# Minibinder mutations against a gammaproteobacterial cytochrome c

Target, cytochrome c from Gammaproteobacteria: MKTVMNSLMGLACVAMMSSPVWAGGDADAGKAKSQACASCHGADGNSPSPQFPNLAGQQRSYLLHALKAYKSGDRKNPLMAGMVAALTEEDMENLAAYFSAQSGLRDTASD

Starting minibinder: MSEVEKRILKRAKEVFEEEAKKGKMLTNKDVERVLKDLGLSEKYYMMADNALDRLEHEYYRKNR

Predicted complex (target, then binder):
Amino acid sequence: MKTVMNSLMGLACVAMMSSPVWAGGDADAGKAKSQACASCHGADGNSPSPQFPNLAGQQRSYLLHALKAYKSGDRKNPLMAGMVAALTEEDMENLAAYFSAQSGLRDTASD
Amino acid sequence: MSEVEKRILKRAKEVFEEEAKKGKMLTNKDVERVLKDLGLSEKYYMMADNALDRLEHEYYRKNR
């Protein structure tokens, strides 16, 4: 009787109920696309320089919003505009998923 | 850090905190406002943008 509760209802209900509205990006595809970002932001989104923001662990929706703003020109930055110019919407969603899933090494203190 | 950069950082913090209270994300207009308030030319645009950008990124990381 107790094992029925563990195997059938717990897994199925949690999986179905946890993500019905999110069309998030594919973090593995984002990782594959992230090489161009690594020289400034670090391979895992932990920037080696204080001039470039850390992306690791940042909110996915914020990363996606920022990428779109650079691509559209709502945020002016010639370096970032050049980096995002060739990215599709799917690429930006995937990159946001990848970097948001990374662990931030500089989360605790000011840079 | 130069005196100009220190002035930009101070003003950028004030502008960012004001816009964040309104729930607004940064735009080019906010960078232009920092420059205008300090009487700085467009040559400092990227320095002001970098200051605001760092503040915004850390704000959203801290408020997860």

Every structure and outcome described here is a computed prediction, and none rests on a binding experiment.

## 1. Candidate L26A, D49Y, R64W

With mutations L26A, D49Y and R64W, the binder underperforms the parent sequence, initially the starting design, by a wide margin in silico. In the parent, loop residue L26 grazes target R75, D49 in helix 3 forms a salt bridge with that arginine, and loop residue R64 rests against target Q59. The candidate has no reliable predicted pose, so the loss cannot be traced to any one mutation.

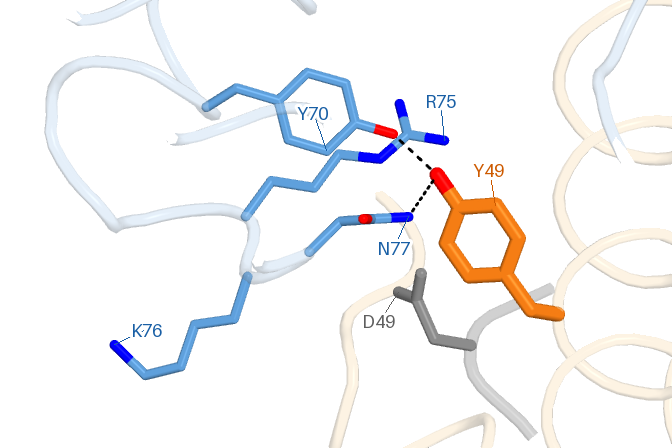
D49Y near target Y70, R75, K76 and N77, with the old side chain in gray, the new one in orange and target residues in blue. The close-ups each come from a single predicted structure, whose polar contacts are dashed; a bond that most other predictions lack is treated as absent in the text.

## 2. Candidate N28D, R54E, H57Y

The combination of N28D, R54E and H57Y underperforms in silico. The parent's N28, in helix 2, hydrogen-bonds to the backbone of target G73, D74 and K76. In helix 3, R54 only brushes target P50, while H57 lies against target P53 and Y62. The candidate cannot be placed on the target with confidence, and the individual effects remain unresolved.

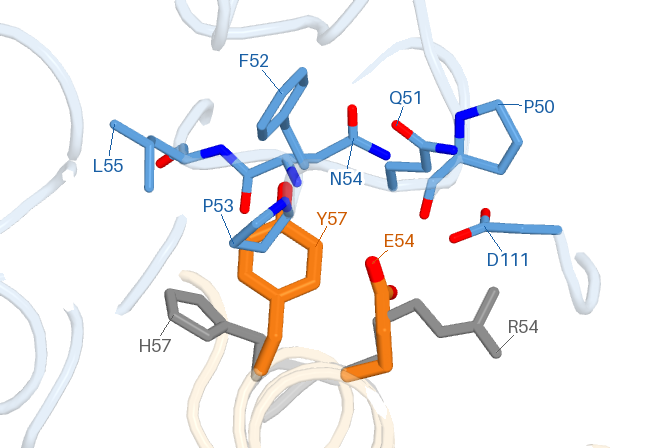
H57Y and R54E near target P50, Q51, P53 and N54, with the candidate overlaid on the parent's pose.

## 3. Candidate L26E

L26E alone underperforms the parent sequence in silico. The loop leucine makes only marginal contact with target R75, and although glutamate could in principle pair with arginine, no dependable pose emerges. The leucine may help shape the binder's loop, which its light target contact would not reveal.

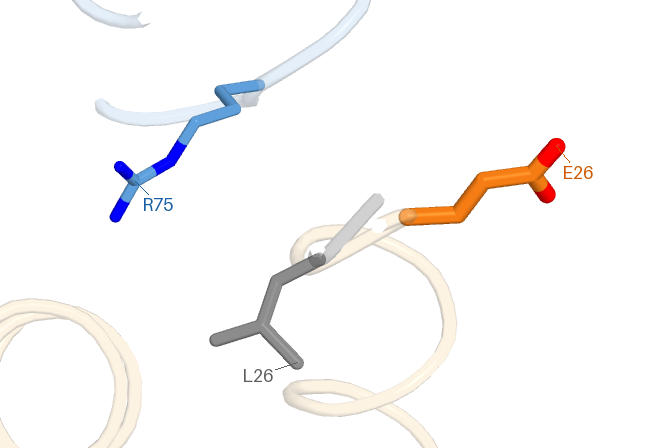
L26E beside target R75.

## 4. Candidate L9K, M46F, E56Y

Together, L9K, M46F and E56Y perform on a par with the parent sequence in silico and are not retained. Position 9, in helix 1, has no persistent target contact with either residue. In helix 3, F46 packs against target K76 and P78, which methionine only skimmed. Y56 gives up the glutamate's salt bridge to target R75 and hydrogen bond to target Y62, keeping just a faint contact with Y62. Gains and losses may cancel, or both may be small.

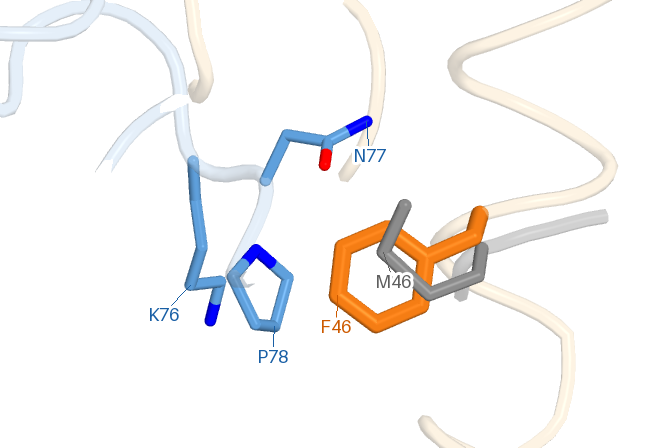
M46F beside target K76, N77 and P78.

## 5. Candidate D49S

In silico, D49S is about level with the parent sequence, which is kept. Serine trades the salt bridge to target R75 for hydrogen bonds to R75 and the backbone of target K76. Binder N50 gains a hydrogen bond to target N77 and binder R54 settles against target Q51, while binder N28 loses its main-chain bond with target D74. Neutral polar contacts thus appear able to stand in for the charge at position 49.

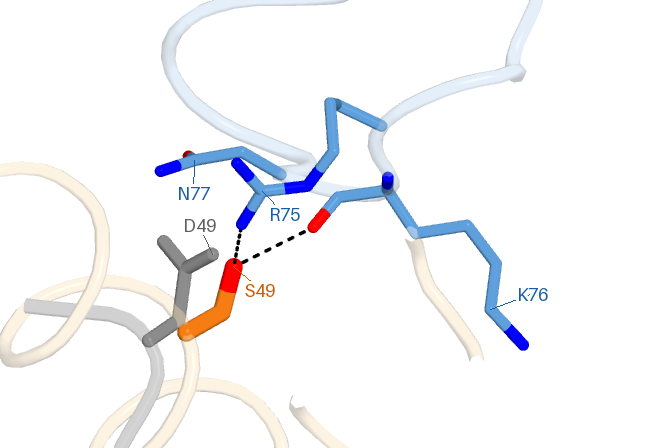
D49S beside target R75, K76 and N77.

## 6. Candidate R61N

R61N leaves performance in silico essentially unchanged and is not adopted. The arginine, late in helix 3, packs on target Q58, makes a backbone hydrogen bond with it and forms a salt bridge with target D107. The shorter asparagine only grazes target G57 and Q58. That so much contact can go without penalty suggests that arginine contributes little here.

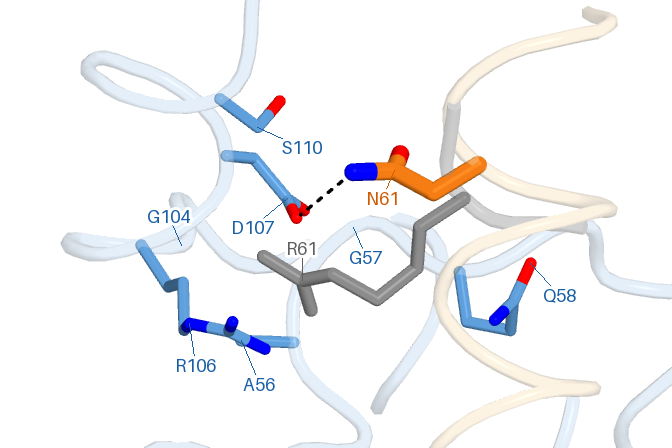
R61N near target G57, Q58 and D107.

## 7. Candidate M25F

The M25F candidate outperforms the parent sequence by a large margin in silico and becomes the new parent. This loop position packs against the helical target residues Y62 and H65 both before and after the mutation. Since the partners are the same, the gain probably reflects a better fit: a rigid, flat phenyl ring can cover aromatic neighbors with less loss of conformational freedom than flexible methionine.

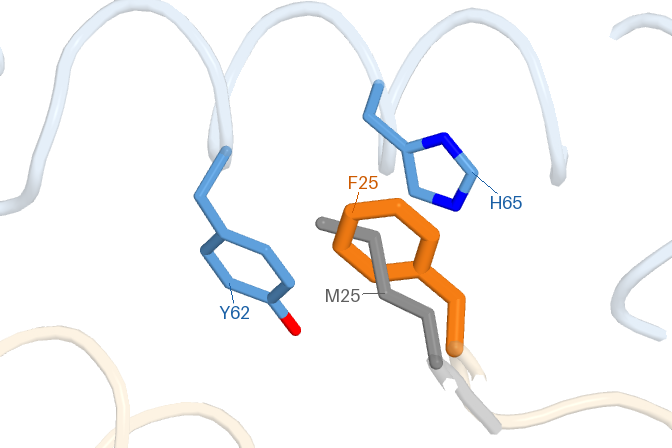
M25F beside target Y62 and H65.

## 8. Candidate L26D, D53Y, H57W

Introducing L26D, D53Y and H57W yields a candidate that underperforms severely in silico. In the parent sequence, L26 now packs on target R75, D53 in helix 3 forms a salt bridge with it, and H57 sits against target P53 and Y62. No trustworthy pose is obtained. Lost packing, lost charge pairing and crowding by the larger rings are all possible causes.

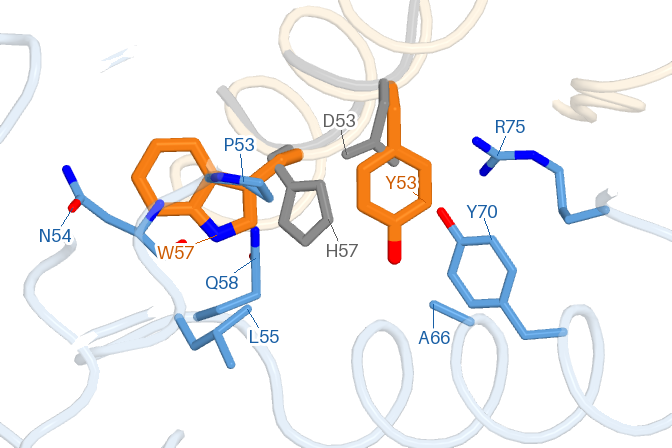
H57W and D53Y near target P53, Q58, Y70 and R75, with the candidate overlaid on the parent's pose.

## 9. Candidate R61F

R61F outperforms the parent sequence in silico and is carried forward alongside M25F. In this parent, the arginine contacts target Q58 but no longer forms its salt bridge with target D107. Phenylalanine preserves the packing and backbone hydrogen bond with Q58 and also lies against target G57 and D107. Glycine leaves its backbone exposed, which plausibly offers a good surface for a flat ring.

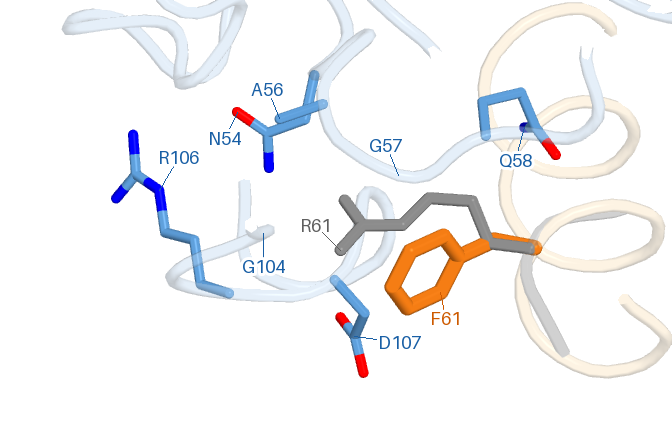
R61F near target G57, Q58 and D107.

## 10. Candidate A20V

With A20V, the binder underperforms in silico. Neither alanine nor valine at this helix 1 position makes lasting contact with the target, so the interface does not explain the result. Valine is bulkier and less suited to helices, and it may disturb the binder's own fold.

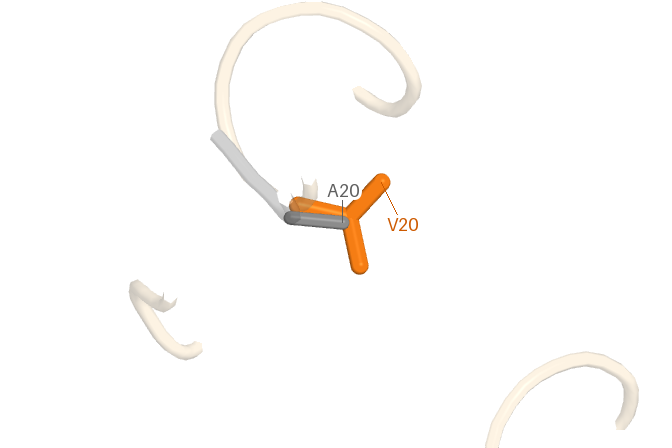
A20V, with no target residue close enough to be drawn.

## 11. Candidate H57Y

On its own, H57Y underperforms the parent sequence heavily in silico. The histidine packs against target P53 and Y62 and makes a backbone hydrogen bond with target Q58, whereas the tyrosine candidate has no credible pose. Aromatic character is apparently not enough at this site. The mutation may also have contributed to the loss in candidate 2.

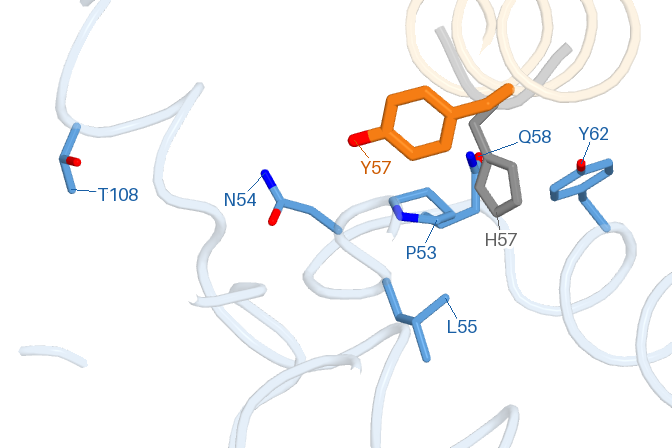
H57Y near target P53, Q58 and Y62.

## 12. Candidate D53E

A large loss follows D53E, which underperforms in silico despite conserving the charge. Aspartate forms a salt bridge with target R75, but the longer glutamate packs on target P53 instead. Binder L26 loses R75, binder H57 leaves target Y62 for contacts with target N54 and Q58, and binder Y60 gains packing on target Q59. The extra methylene seems to misplace the carboxylate and unsettle neighboring contacts.

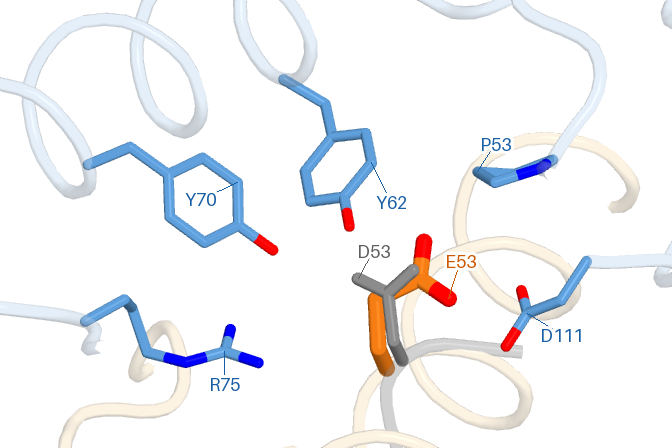
D53E near target P53, Y62, Y70 and R75.

## 13. Candidate N28R

N28R greatly underperforms the parent sequence in silico. The asparagine's hydrogen bonds to the backbone of target G73, D74 and K76 disappear, and arginine rests on D74 with its positive charge close to that of K76. Binder L26 and D49 also lose their contacts with target R75, and binder M46 loses target N77. New contacts from binder H57 and Y60 to target Q58 and Q59 do not compensate. A long cation appears poorly matched to this basic target loop.

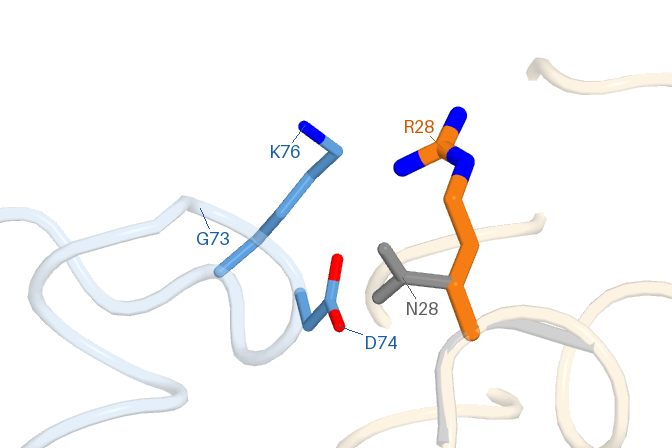
N28R near target G73, D74 and K76, with the parent binder overlaid on the candidate's pose.

## 14. Candidate D49E, H57N, F61P

Combining D49E, H57N and F61P, all in helix 3, produces a candidate that underperforms by a wide margin in silico. Its pose is too uncertain to show new contacts. The mutations lengthen an acid paired with target R75, remove the ring against target P53 and Y62, and remove the ring against target G57 and Q58. Proline could also distort the helix, but no single cause is isolated.

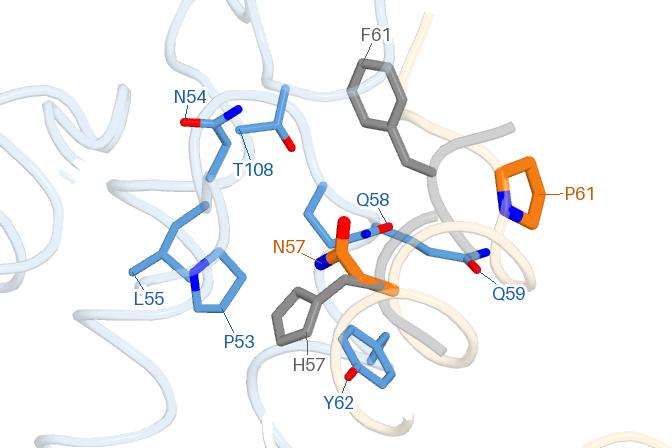
H57N and F61P near target P53, Q58, Q59 and Y62.

## 15. Candidate N28Q, E58R, R64S

The candidate bearing N28Q, E58R and R64S strongly underperforms in silico. Q28 retains the main-chain bond with target D74 but loses the asparagine's other hydrogen bonds and its packing on target R75 and K76. In helix 3, E58 packed on target A109, whereas R58 only brushes target D111. S64 still rests on target Q59. Binder M46 and F61 lose contact with target N77 and D107, respectively. The longer side chain at position 28 is a plausible cause, though it is not tested separately.

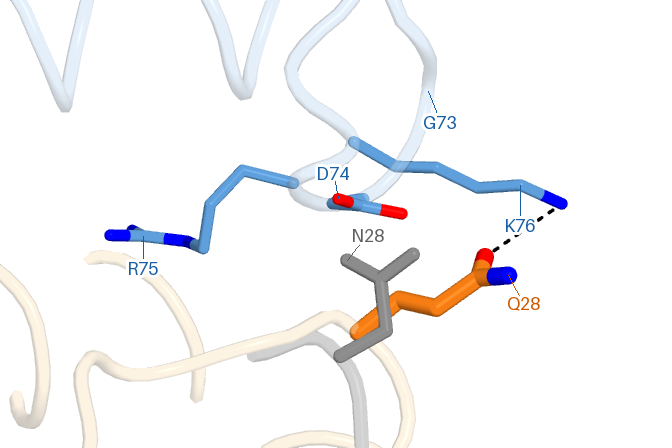
N28Q near target G73, D74, R75 and K76.

## 16. Candidate F61H

Set against the parent sequence, F61H underperforms in silico. Histidine keeps the contacts with target Q58 and hydrogen-bonds to target D107, but loses the phenylalanine's packing on target G57 and D107. Together with the arginine and asparagine results, this suggests that nonpolar coverage is worth more here than a polar link to D107.

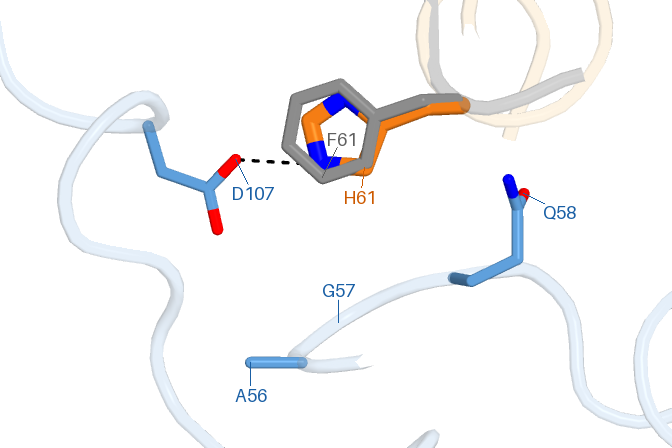
F61H near target G57, Q58 and D107.

## 17. Candidate T27V, E56N, F61Y

T27V, E56N and F61Y jointly underperform in silico, and the deficit is large. Loop position 27 skims target D74 and R75 with either residue, and Y61 reproduces the phenylalanine's contacts. N56 loses the salt bridge to target R75 and the hydrogen bond and packing with target Y62. Binder E32 gains a salt bridge to target K76, and binder H57 gains hydrogen bonds to target N54 and Q58. Position 56 shows the clearest loss, but candidate 4 shed similar contacts without a net penalty, so the cause remains uncertain.

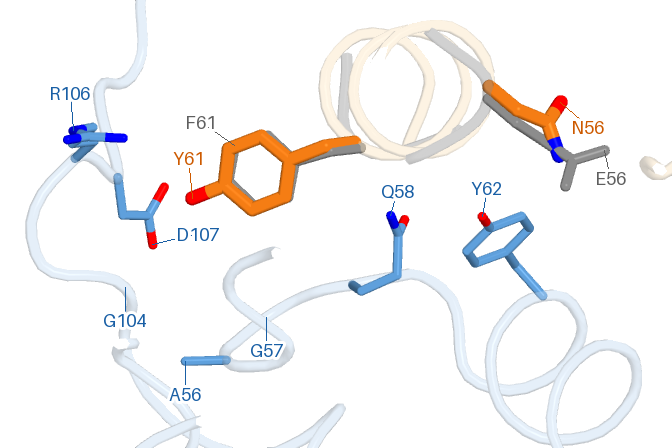
F61Y and E56N near target G57, Q58, Y62 and D107.

## 18. Candidate N28D, D49E, N50M

With N28D, D49E and N50M, the candidate outperforms the parent sequence in silico, and all three mutations are carried forward. D28 gives up the asparagine's side-chain hydrogen bonds to the target backbone, but keeps the main-chain bond with target D74 and forms a salt bridge with target K76. E49 retains the salt bridge to target R75 while reaching far enough to hydrogen-bond with target Y70 and N77. In helix 3, M50 packs on target Q51 where asparagine had no stable contact, and M46 gains target P78.

The acids complement the basic loop, although no single mutation can be credited. N28D and D49E also appear in candidates 2 and 14, whose losses may therefore stem from the accompanying mutations.

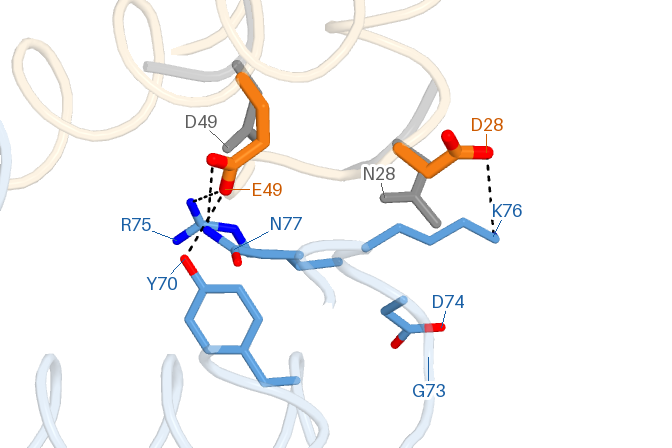
N28D and D49E near target Y70, D74, R75, K76 and N77.

## 19. Candidate H57R

The H57R candidate falls far behind, underperforming the parent sequence in silico. Arginine keeps the histidine's packing on target P53 and Y62 and its backbone hydrogen bond with target Q58. Elsewhere, binder L26 loses its packing on target R75 and binder E49 its packing on target N77, while binder Y60 gains target Q59. The local contacts do not explain so large a drop; the compact histidine may seat helix 3 more precisely.

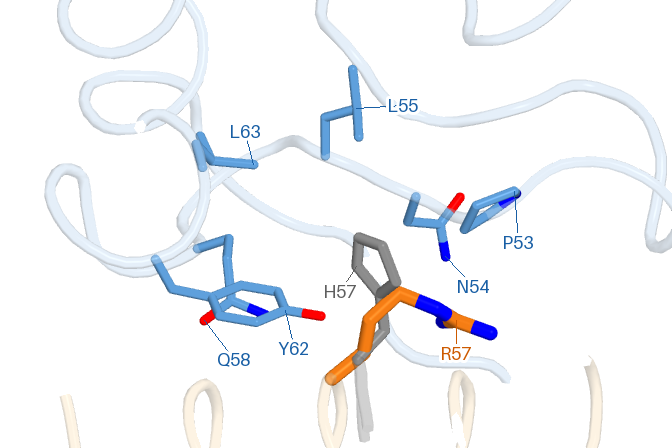
H57R near target P53, Q58 and Y62.

## Overall best design and target preferences

Candidate 18 is the best design overall, carrying M25F, N28D, D49E, N50M and R61F. It far outperforms the starting design in silico, and its interface is predicted with confidence.

Final sequence: MSEVEKRILKRAKEVFEEEAKKGKFLTDKDVERVLKDLGLSEKYYMMAEMALDRLEHEYYFKNR

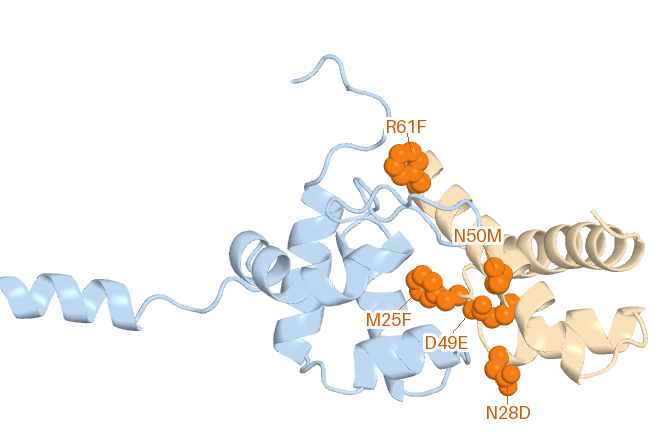
The final complex, with the target in pale blue, the binder in pale orange and side chains that differ from the start as orange spheres.

The predictions favor phenylalanine at binder position 25, against target Y62 and H65, and at position 61, against target G57 and Q58. These are the two gains isolated by single mutations. Histidine is preferred at binder position 57, against target P53 and Y62, and every candidate replacing it fares worse. Binder Y60 and R64 complete this side of the modelled interface at target Y62 and Q59.

Around target R75 and K76, the predictions favor acids of the appropriate length. Binder position 53 prefers aspartate to glutamate, while D28 and E49 do well in combination with M50, which covers target Q51. Position 49 also tolerates serine. Binder E56 links target R75 and Y62, though its necessity is unproven, and leucine is the preferred residue tested at binder position 26, beside R75.

The predictions disfavor a long, positive side chain at binder position 28, glutamate at 26 or 53, tyrosine or arginine at 57, histidine in place of phenylalanine at 61, and valine at 20, even though that position lies away from the target.